# Editing a minibinder against a bacterial DUF1330 protein

The target is a bacterial DUF1330 domain-containing protein: MSAYLIVEFTVKDPETYRERYAPIAGQTAKQHAGEVIAGNREFLHGDGSLTSGALVRFTDRETALRWYNSPEFQQLIDVRGVAMDARFSLLDGLPMRADDVRQPV

The starting design is a helical minibinder of 78 residues: DNDDEDFDWFLKADMGEIIREAKEIKEKGKLSKEEKETIERFFRVAERFRENGGELSKKDKRFLRFFLDFLKKVRKRQ

Structure prediction before any mutation:
């Protein structure tokens, strides 16, 4: 079952973010089969302190966690802290068409 | 082409932030006529990116690589 990473962030240092964090972080996610499936978030209501967002799909929860905990992503922690304020959360995907699976015998 | 695939992944993740920076510079910056035209071209490319599901022509990708450097230069001037 697919897993979905919600990334919410506000860039504090645009040069560090674009030059040192985002390209490398993106490569680590891509290496673990992460796929960006939504972005360019418009904020509609609520706490707006994290102004930007993206949605990344992984094959499953274990793959997403393996990426998140990977040495190559974890080594970016200090650079990430300079570049942006961020919140990462992970959601399980739900079956989209489970009702077409059953064939009574 | 591997360099194009990495850039495609990057753009899907970062286009929203590029748009935010471009809007901020347009609203707050003192820009030449040429620089204003460059930003307007970027907004047209960003719209094509959205319309095409995150895909762009090679010409538009070359423009976006140039545009990222343009943003860096304008940011340093401020």
């Amino acid at each position: 079952m697919s897993a979905y990473l919600i990334v919410e962030f506000t860039v504090k240092d645009p040069e560090t973010y674009r030059e040192r964090y985002a390209p490398i972080a993106g490569q680590t996610a891509k290496q673990h089969a992460g796929e960006v499936i939504a972005g360019n978030r418009e904020f509609l209501h609520g706490d707006g302190s994290l102004t930007s967002g993206a949605l990344v799909r992984f094959t499953d929860r274990e793959t997403a966690l393996r990426w998140y905990n990977s040495p190559e992503f974890q080594q970016l922690i200090d650079v990430r802290g300079v570049a942006m304020d961020a919140r990462f959360s992970l959601l399980d995907g739900l079956p989209m068409r489970a009702d077409d699976v059953r064939q009574p015998v | 082409d591997n360099d194009d695939e990495d850039f495609d992944w990057f753009l899907k993740a970062d286009m929203g932030e590029i748009i935010r920076e471009a809007k901020e510079i347009k609203e707050k910056g003192k820009l030449s006529k040429e620089e204003k035209e460059t930003i307007e071209r970027f907004f047209r490319v960003a719209e094509r990116f959205r319309e095409n599901g995150g895909e762009l022509s090679k010409k538009d990708k070359r423009f976006l690589r140039f545009f990222l450097d343009f943003l860096k230069k304008v940011r340093k001037r401020q």

The site spans a helical stretch of the target, including Y17, R18, E19 and K30, and neighboring strands bearing V11, V36 and S52. The starting binder meets it mainly through helix 1, with help from helix 3.

All structures and outcomes here come from computation, and none has been measured in an experiment. Each mutant is built on and compared with the reference, meaning the best design so far.

## E40K

What happens when a charge on binder helix 2 is reversed by E40K?

Result: Predicted binding is essentially unchanged, and the starting design remains the reference. Neither glutamate nor lysine makes a lasting contact with the target from here.

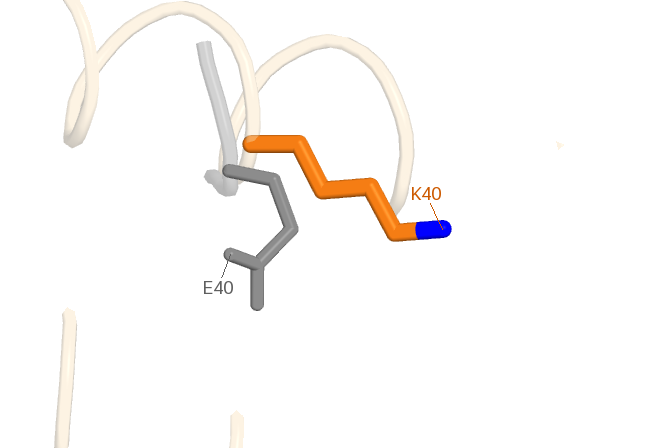
E40K, with no target residue near enough to draw; close-ups show the old side chain in gray, the new in orange and target residues in blue. In every panel, a dashed line is a polar contact in that particular model; a bond that most other predictions lack is treated as absent in the text.

## F10M and G16H

How does helix 1 respond to F10M and G16H together?

Result: Predicted affinity decreases sharply, and both edits are dropped. In the reference, binder F10 grazes target R18 and A22, and binder G16 grazes target N40. The mutant cannot be placed reliably on the target, so its contacts are unknown. Histidine may crowd a spot that suits glycine, or the phenyl ring may be missed, but the pair does not separate these possibilities.

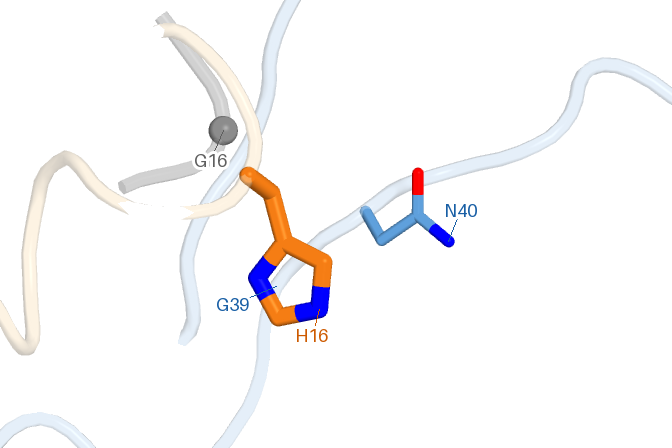
G16H beside target G39 and N40.

## E5A

What does trimming a helix 1 glutamate to alanine, E5A, do?

Result: There is no clear predicted gain or loss, so the reference stands. Both side chains only brush target K30, suggesting that the glutamate contributes little in this design.

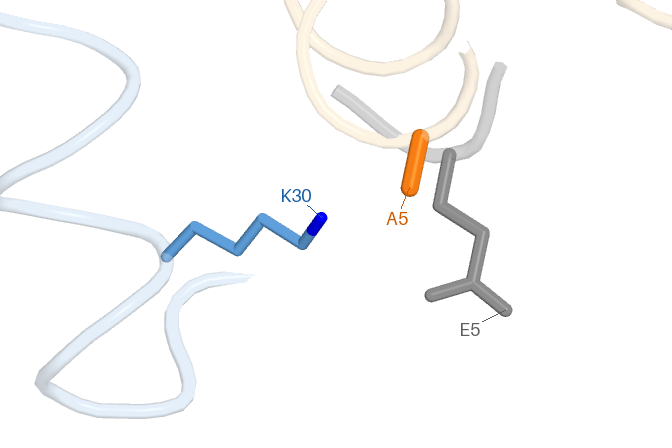
E5A with target K30.

## E17Y

With E17Y, an aromatic ring replaces an acid on helix 1. How does it fare?

Result: Predicted binding is improved, and this mutant becomes the reference. Binder E17 rests against target V11 and Y17 and hydrogen-bonds to target S52. The new tyrosine keeps the packing without that bond, and its ring plausibly suits these largely nonpolar neighbors better than a charge does.

Elsewhere, the backbone of binder L68 gains a hydrogen bond to target R18. Binder W9 loses its packing against target G34, and binder D14 loses its salt bridge to target R18.

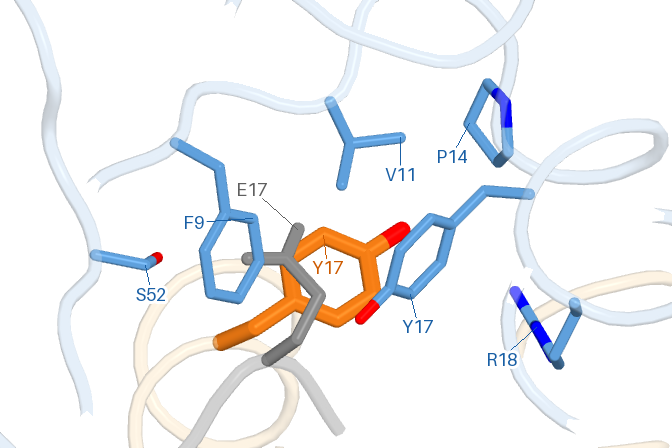
E17Y among target F9, V11, P14, Y17, R18 and S52.

## E5W

What if binder position 5 takes a large ring, as in E5W?

Result: The edit brings a predicted loss and is discarded. In the current reference, binder E5 forms a salt bridge with target K30, whereas tryptophan lies against that lysine. Binder W9 then loses its own packing against K30, and binder D6 loses a hydrogen bond to target Q27. Since alanine is tolerated in the starting design, disruption by the bulky ring seems a likelier cause than the missing charge.

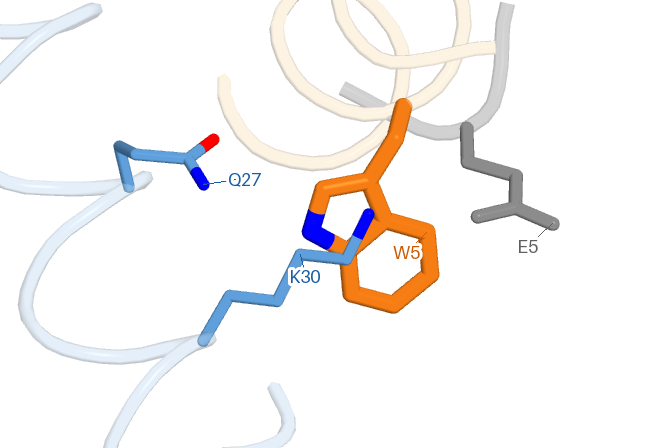
E5W near target Q27 and K30.

## D14N

D14N removes a charge from helix 1 while preserving the side chain's shape. What follows?

Result: Predicted affinity increases greatly, making this the new reference. Aspartate and asparagine both hydrogen-bond to target Y17 and pack against it, so the contacts do not explain the gain. One possibility is that the aspartate, no longer paired with target R18, is costly to pull out of water, while a neutral amide makes the same bond more cheaply.

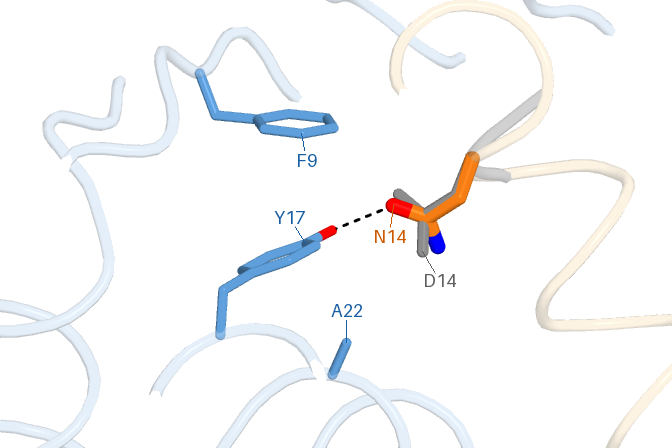
D14N with target F9, Y17 and A22.

## K12V and Y17W

What comes of pairing K12V with Y17W on helix 1?

Result: Predicted binding is greatly reduced, and neither edit is kept. Binder V12 retains the lysine's contact with target V36 and adds A38. Binder W17 retains target V11 and Y17 and adds P14. These broader contacts do not account for the loss. Valine's low helix propensity or tryptophan's bulk could be responsible, but neither edit is tested alone.

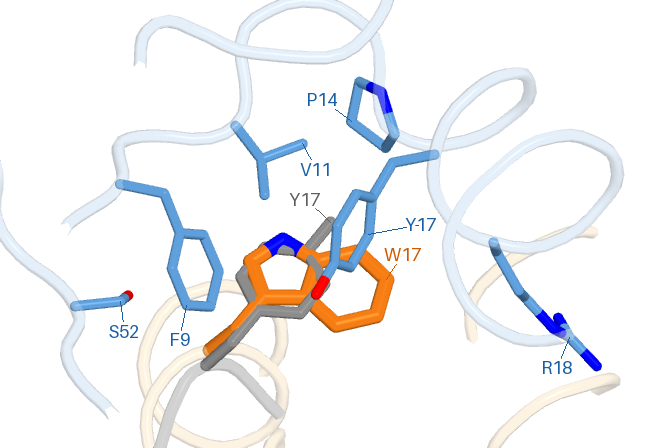
Y17W among target F9, V11, P14 and Y17.

## Y17V

How does a small, branched side chain compare with the binder's tyrosine in Y17V?

Result: Predicted affinity decreases, so tyrosine stays. Valine still meets target V11 and picks up F9, but gives up target Y17. Together with the glutamate comparison, this suggests that the spot favors an uncharged side chain long enough to reach the target's tyrosine.

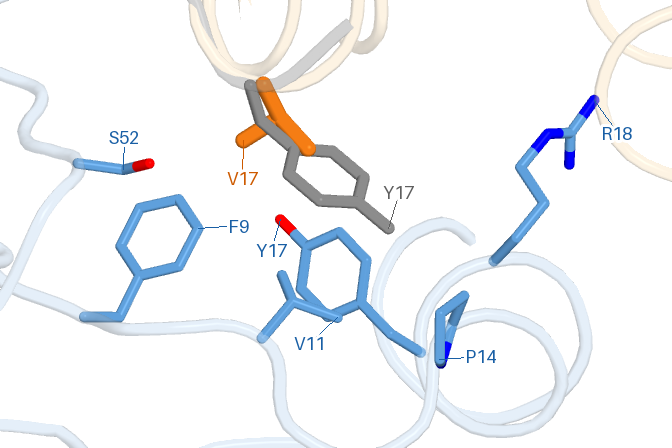
Y17V with target F9, V11, Y17 and their neighbors.

## D6N and F10L

Where does the combination of D6N and F10L leave the design?

Result: Predicted binding stays about level, and the reference is retained. Binder D6 hydrogen-bonds to target Q27 and forms a salt bridge with K30, while asparagine only skims both. Binder F10 sits against target A22, and leucine reaches P23 as well. Both edits may be harmless, or their effects may cancel.

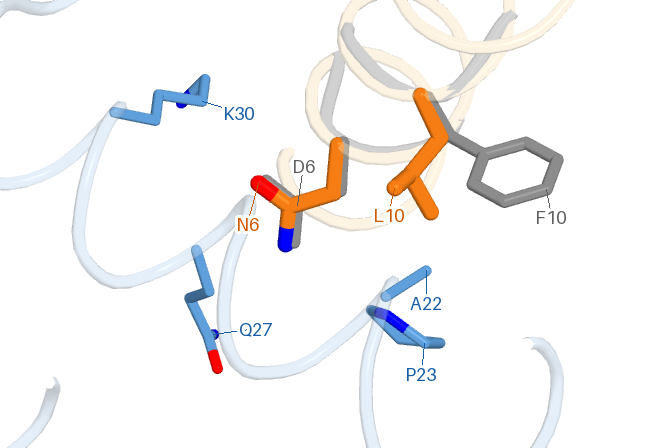
F10L and D6N with target A22, P23, Q27 and K30.

## K12R

What is the effect of exchanging one positive side chain for another through K12R?

Result: Predicted affinity hardly moves, and lysine remains. Arginine preserves the packing against target V36 and adds a hydrogen bond to its backbone. Such a bond may simply replace one made with water, for little net benefit.

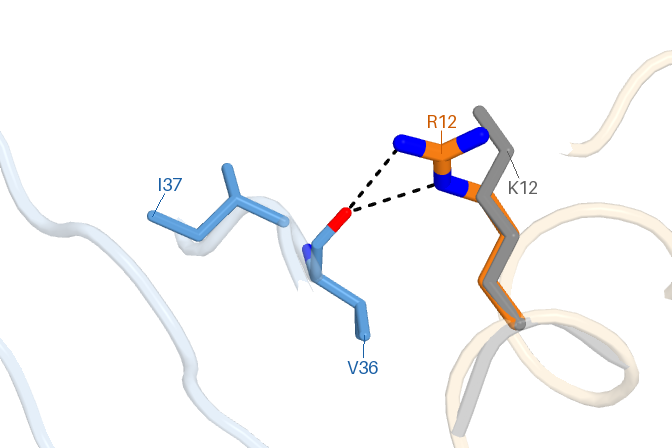
K12R beside target V36 and I37.

## D69K

On helix 3, D69K reverses a charge. Which way, if any, does the prediction go?

Result: Predicted binding is effectively unchanged, so the edit is left behind. Binder D69 has only a glancing contact with target R18, and lysine has no persistent partner. The position appears peripheral.

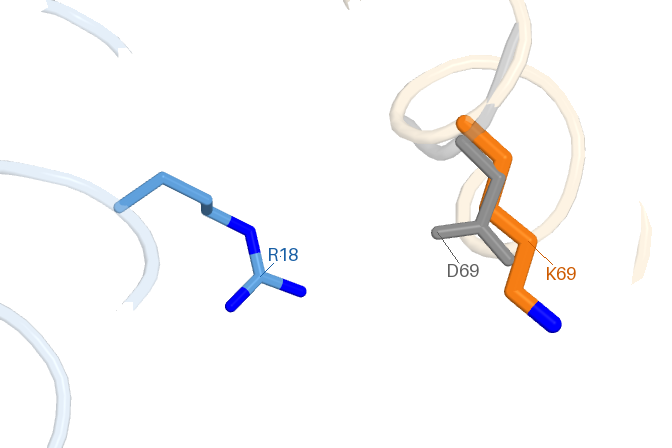
D69K near target R18.

## A13M and K58Q

What happens with A13M on helix 1 and K58Q on helix 3?

Result: The pair yields a predicted gain, and both edits enter the reference. Binder A13 scarcely reaches target F9, V36 and A54, whereas methionine settles against V7, V36 and A54 on the target's strands. Binder position 58 has no stable target contact before or after. A flexible, nonpolar chain filling hydrophobic space is a plausible explanation, though no mutant separates the two edits.

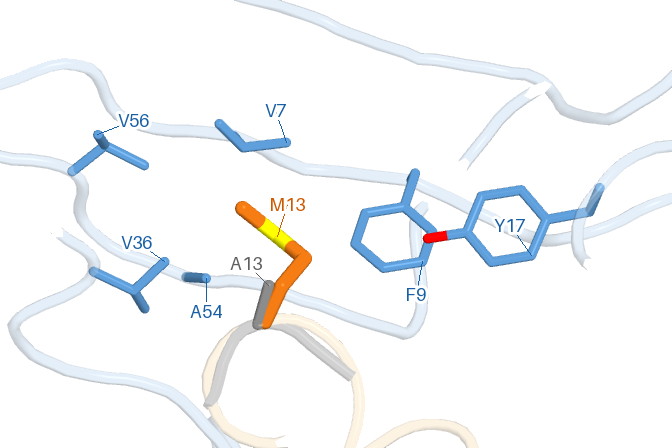
A13M among target V7, F9, Y17, V36, A54 and V56.

## L68W

How does enlarging a helix 3 leucine, L68W, affect the design?

Result: Predicted binding is reduced, and leucine is kept. Both side chains lean on target R18, but in the mutant, binder K72 also lies close to that arginine. Repulsion between these positive charges may explain the loss.

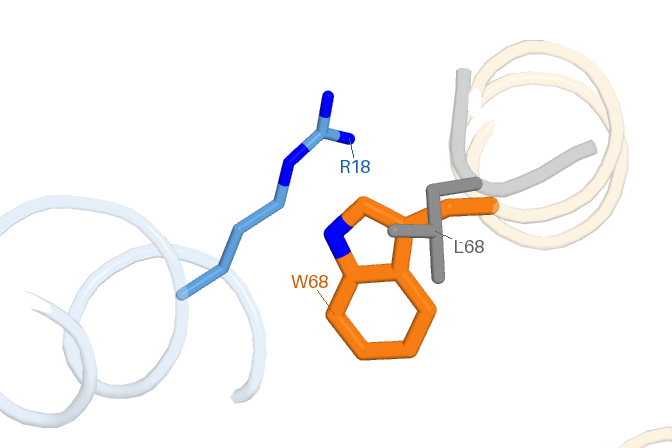
L68W with target R18.

## K12R alongside M13

With methionine now next door in the binder, what does K12R do?

Result: Predicted affinity is again about the same, and the reference holds. As before, arginine lies against target V36 and hydrogen-bonds to its backbone, with no evident advantage over lysine.

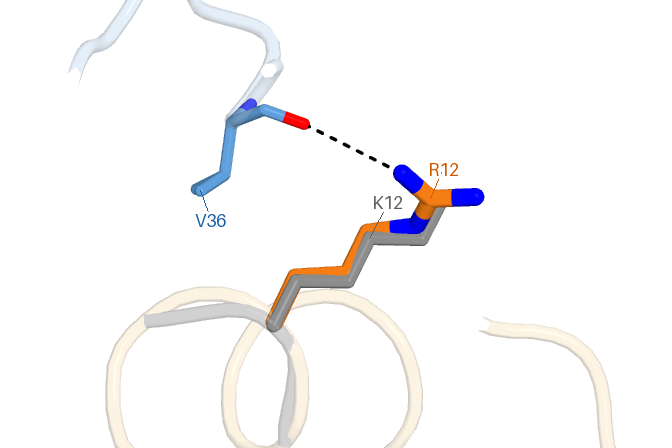
K12R with target V36.

## E40K on the current reference

How does E40K behave now that helix 1 has changed?

Result: No appreciable change in binding is predicted, so glutamate stays. With either charge, this helix 2 position still has no regular partner on the target.

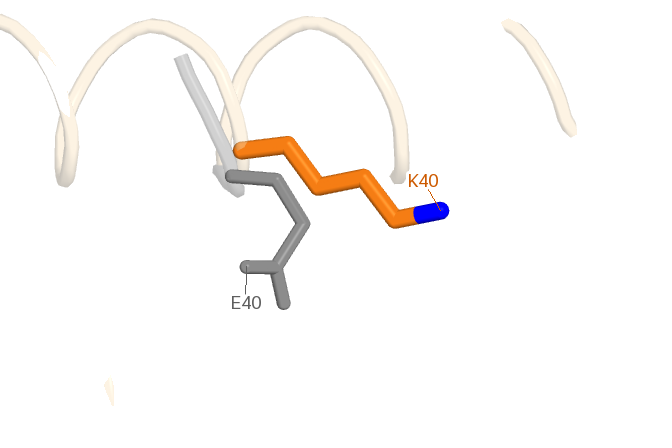
E40K, with no target residue close enough to show.

## R20N and L68W

What if L68W is accompanied by R20N on helix 1?

Result: Predicted affinity decreases, and the pair is set aside. Binder R20 packs against target T51, while asparagine only brushes T51 and S52. Binder W68 meets target R18 as leucine does, and binder K72 again sits near that positive charge. L68W alone already gives a predicted loss, so the effect of R20N remains uncertain.

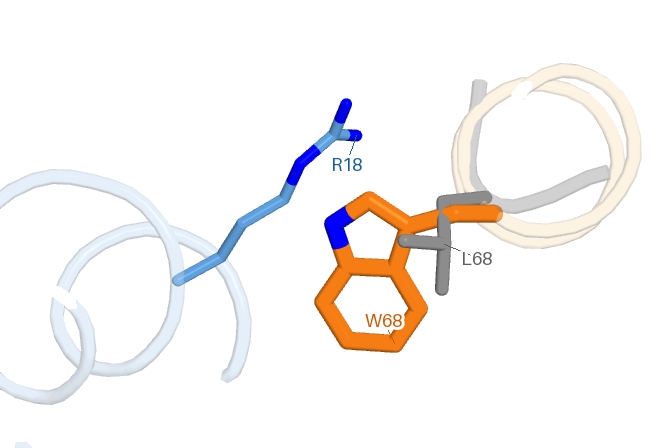
L68W beside target R18.

## D1S

What does D1S do in the loop at the binder's N-terminus?

Result: Predicted binding is much the same, and the edit is not adopted. The aspartate has no sustained target contact, and serine's faint touch on target K30 appears too slight to matter.

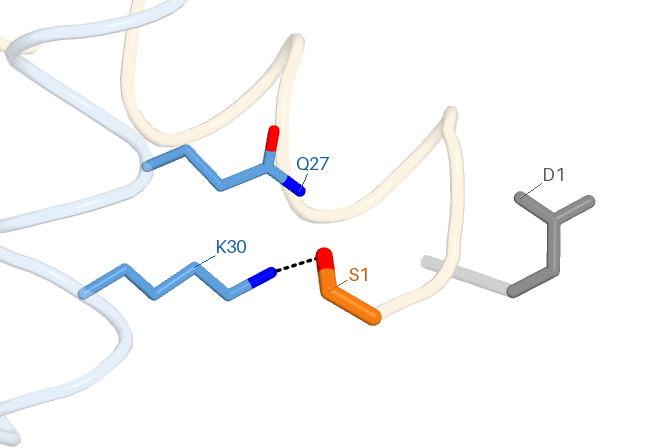
D1S with target Q27 and K30, the old binder overlaid on the new pose.

## K73E

How does the design respond when K73E turns a helix 3 charge negative?

Result: Predicted affinity holds roughly steady, and the reference stays. Neither side chain engages the target consistently, which probably explains the tolerance.

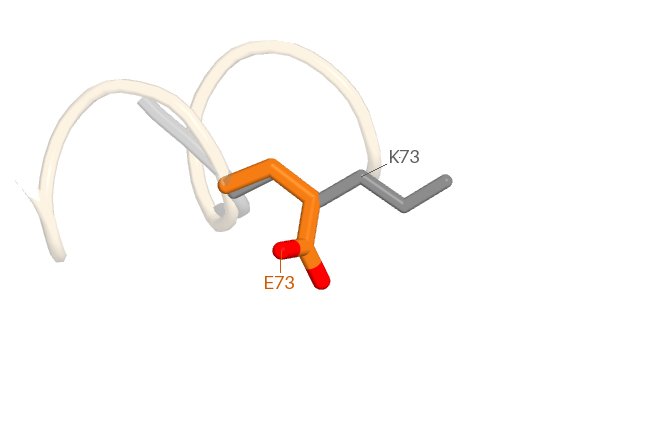
K73E, with no target residue within drawing range.

## The best design

The best design carries A13M, D14N, E17Y and K58Q: DNDDEDFDWFLKMNMGYIIREAKEIKEKGKLSKEEKETIERFFRVAERFRENGGELSQKDKRFLRFFLDFLKKVRKRQ

Its predicted binding is greatly improved over the start, and its interface is modelled with confidence.

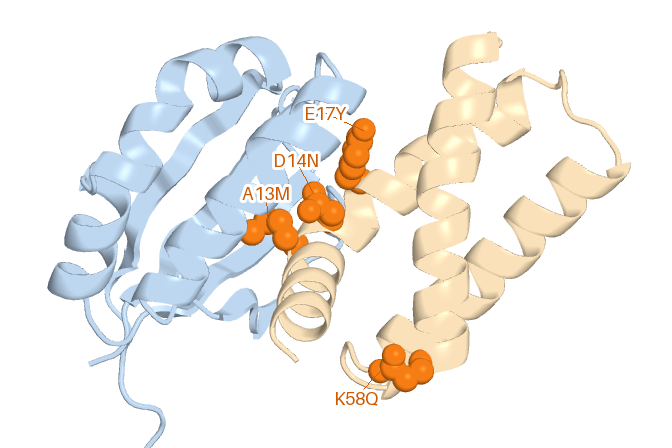
The whole final complex, with the target pale blue, the binder pale orange and side chains that differ from the start as orange spheres.

## What this target wants

The predictions favor uncharged side chains where helix 1 meets the center of the site. Binder position 14 prefers asparagine to aspartate for hydrogen bonding to target Y17. Binder position 17 does best with tyrosine, lying against target V11 and Y17. Methionine at binder position 13 reaches target V7, V36 and A54, although its support comes from a paired edit. Binder W9, never varied, spans target G26, A29, K30 and V36 and hydrogen-bonds to the backbone of G34.

Around this center, the favored design has complementary charges, with binder E5 and D6 facing target K30 and binder K72 facing target E19, though none is shown to be essential. Binder position 12 accepts lysine or arginine against target V36, and binder position 68 prefers leucine to tryptophan beside target R18.

The predictions argue against tryptophan at binder positions 5 and 68, valine at 17, and the pairs F10M with G16H and K12V with Y17W. Reversing charges at binder positions 40, 69 and 73 offers little, and an added contact does not by itself promise higher predicted affinity.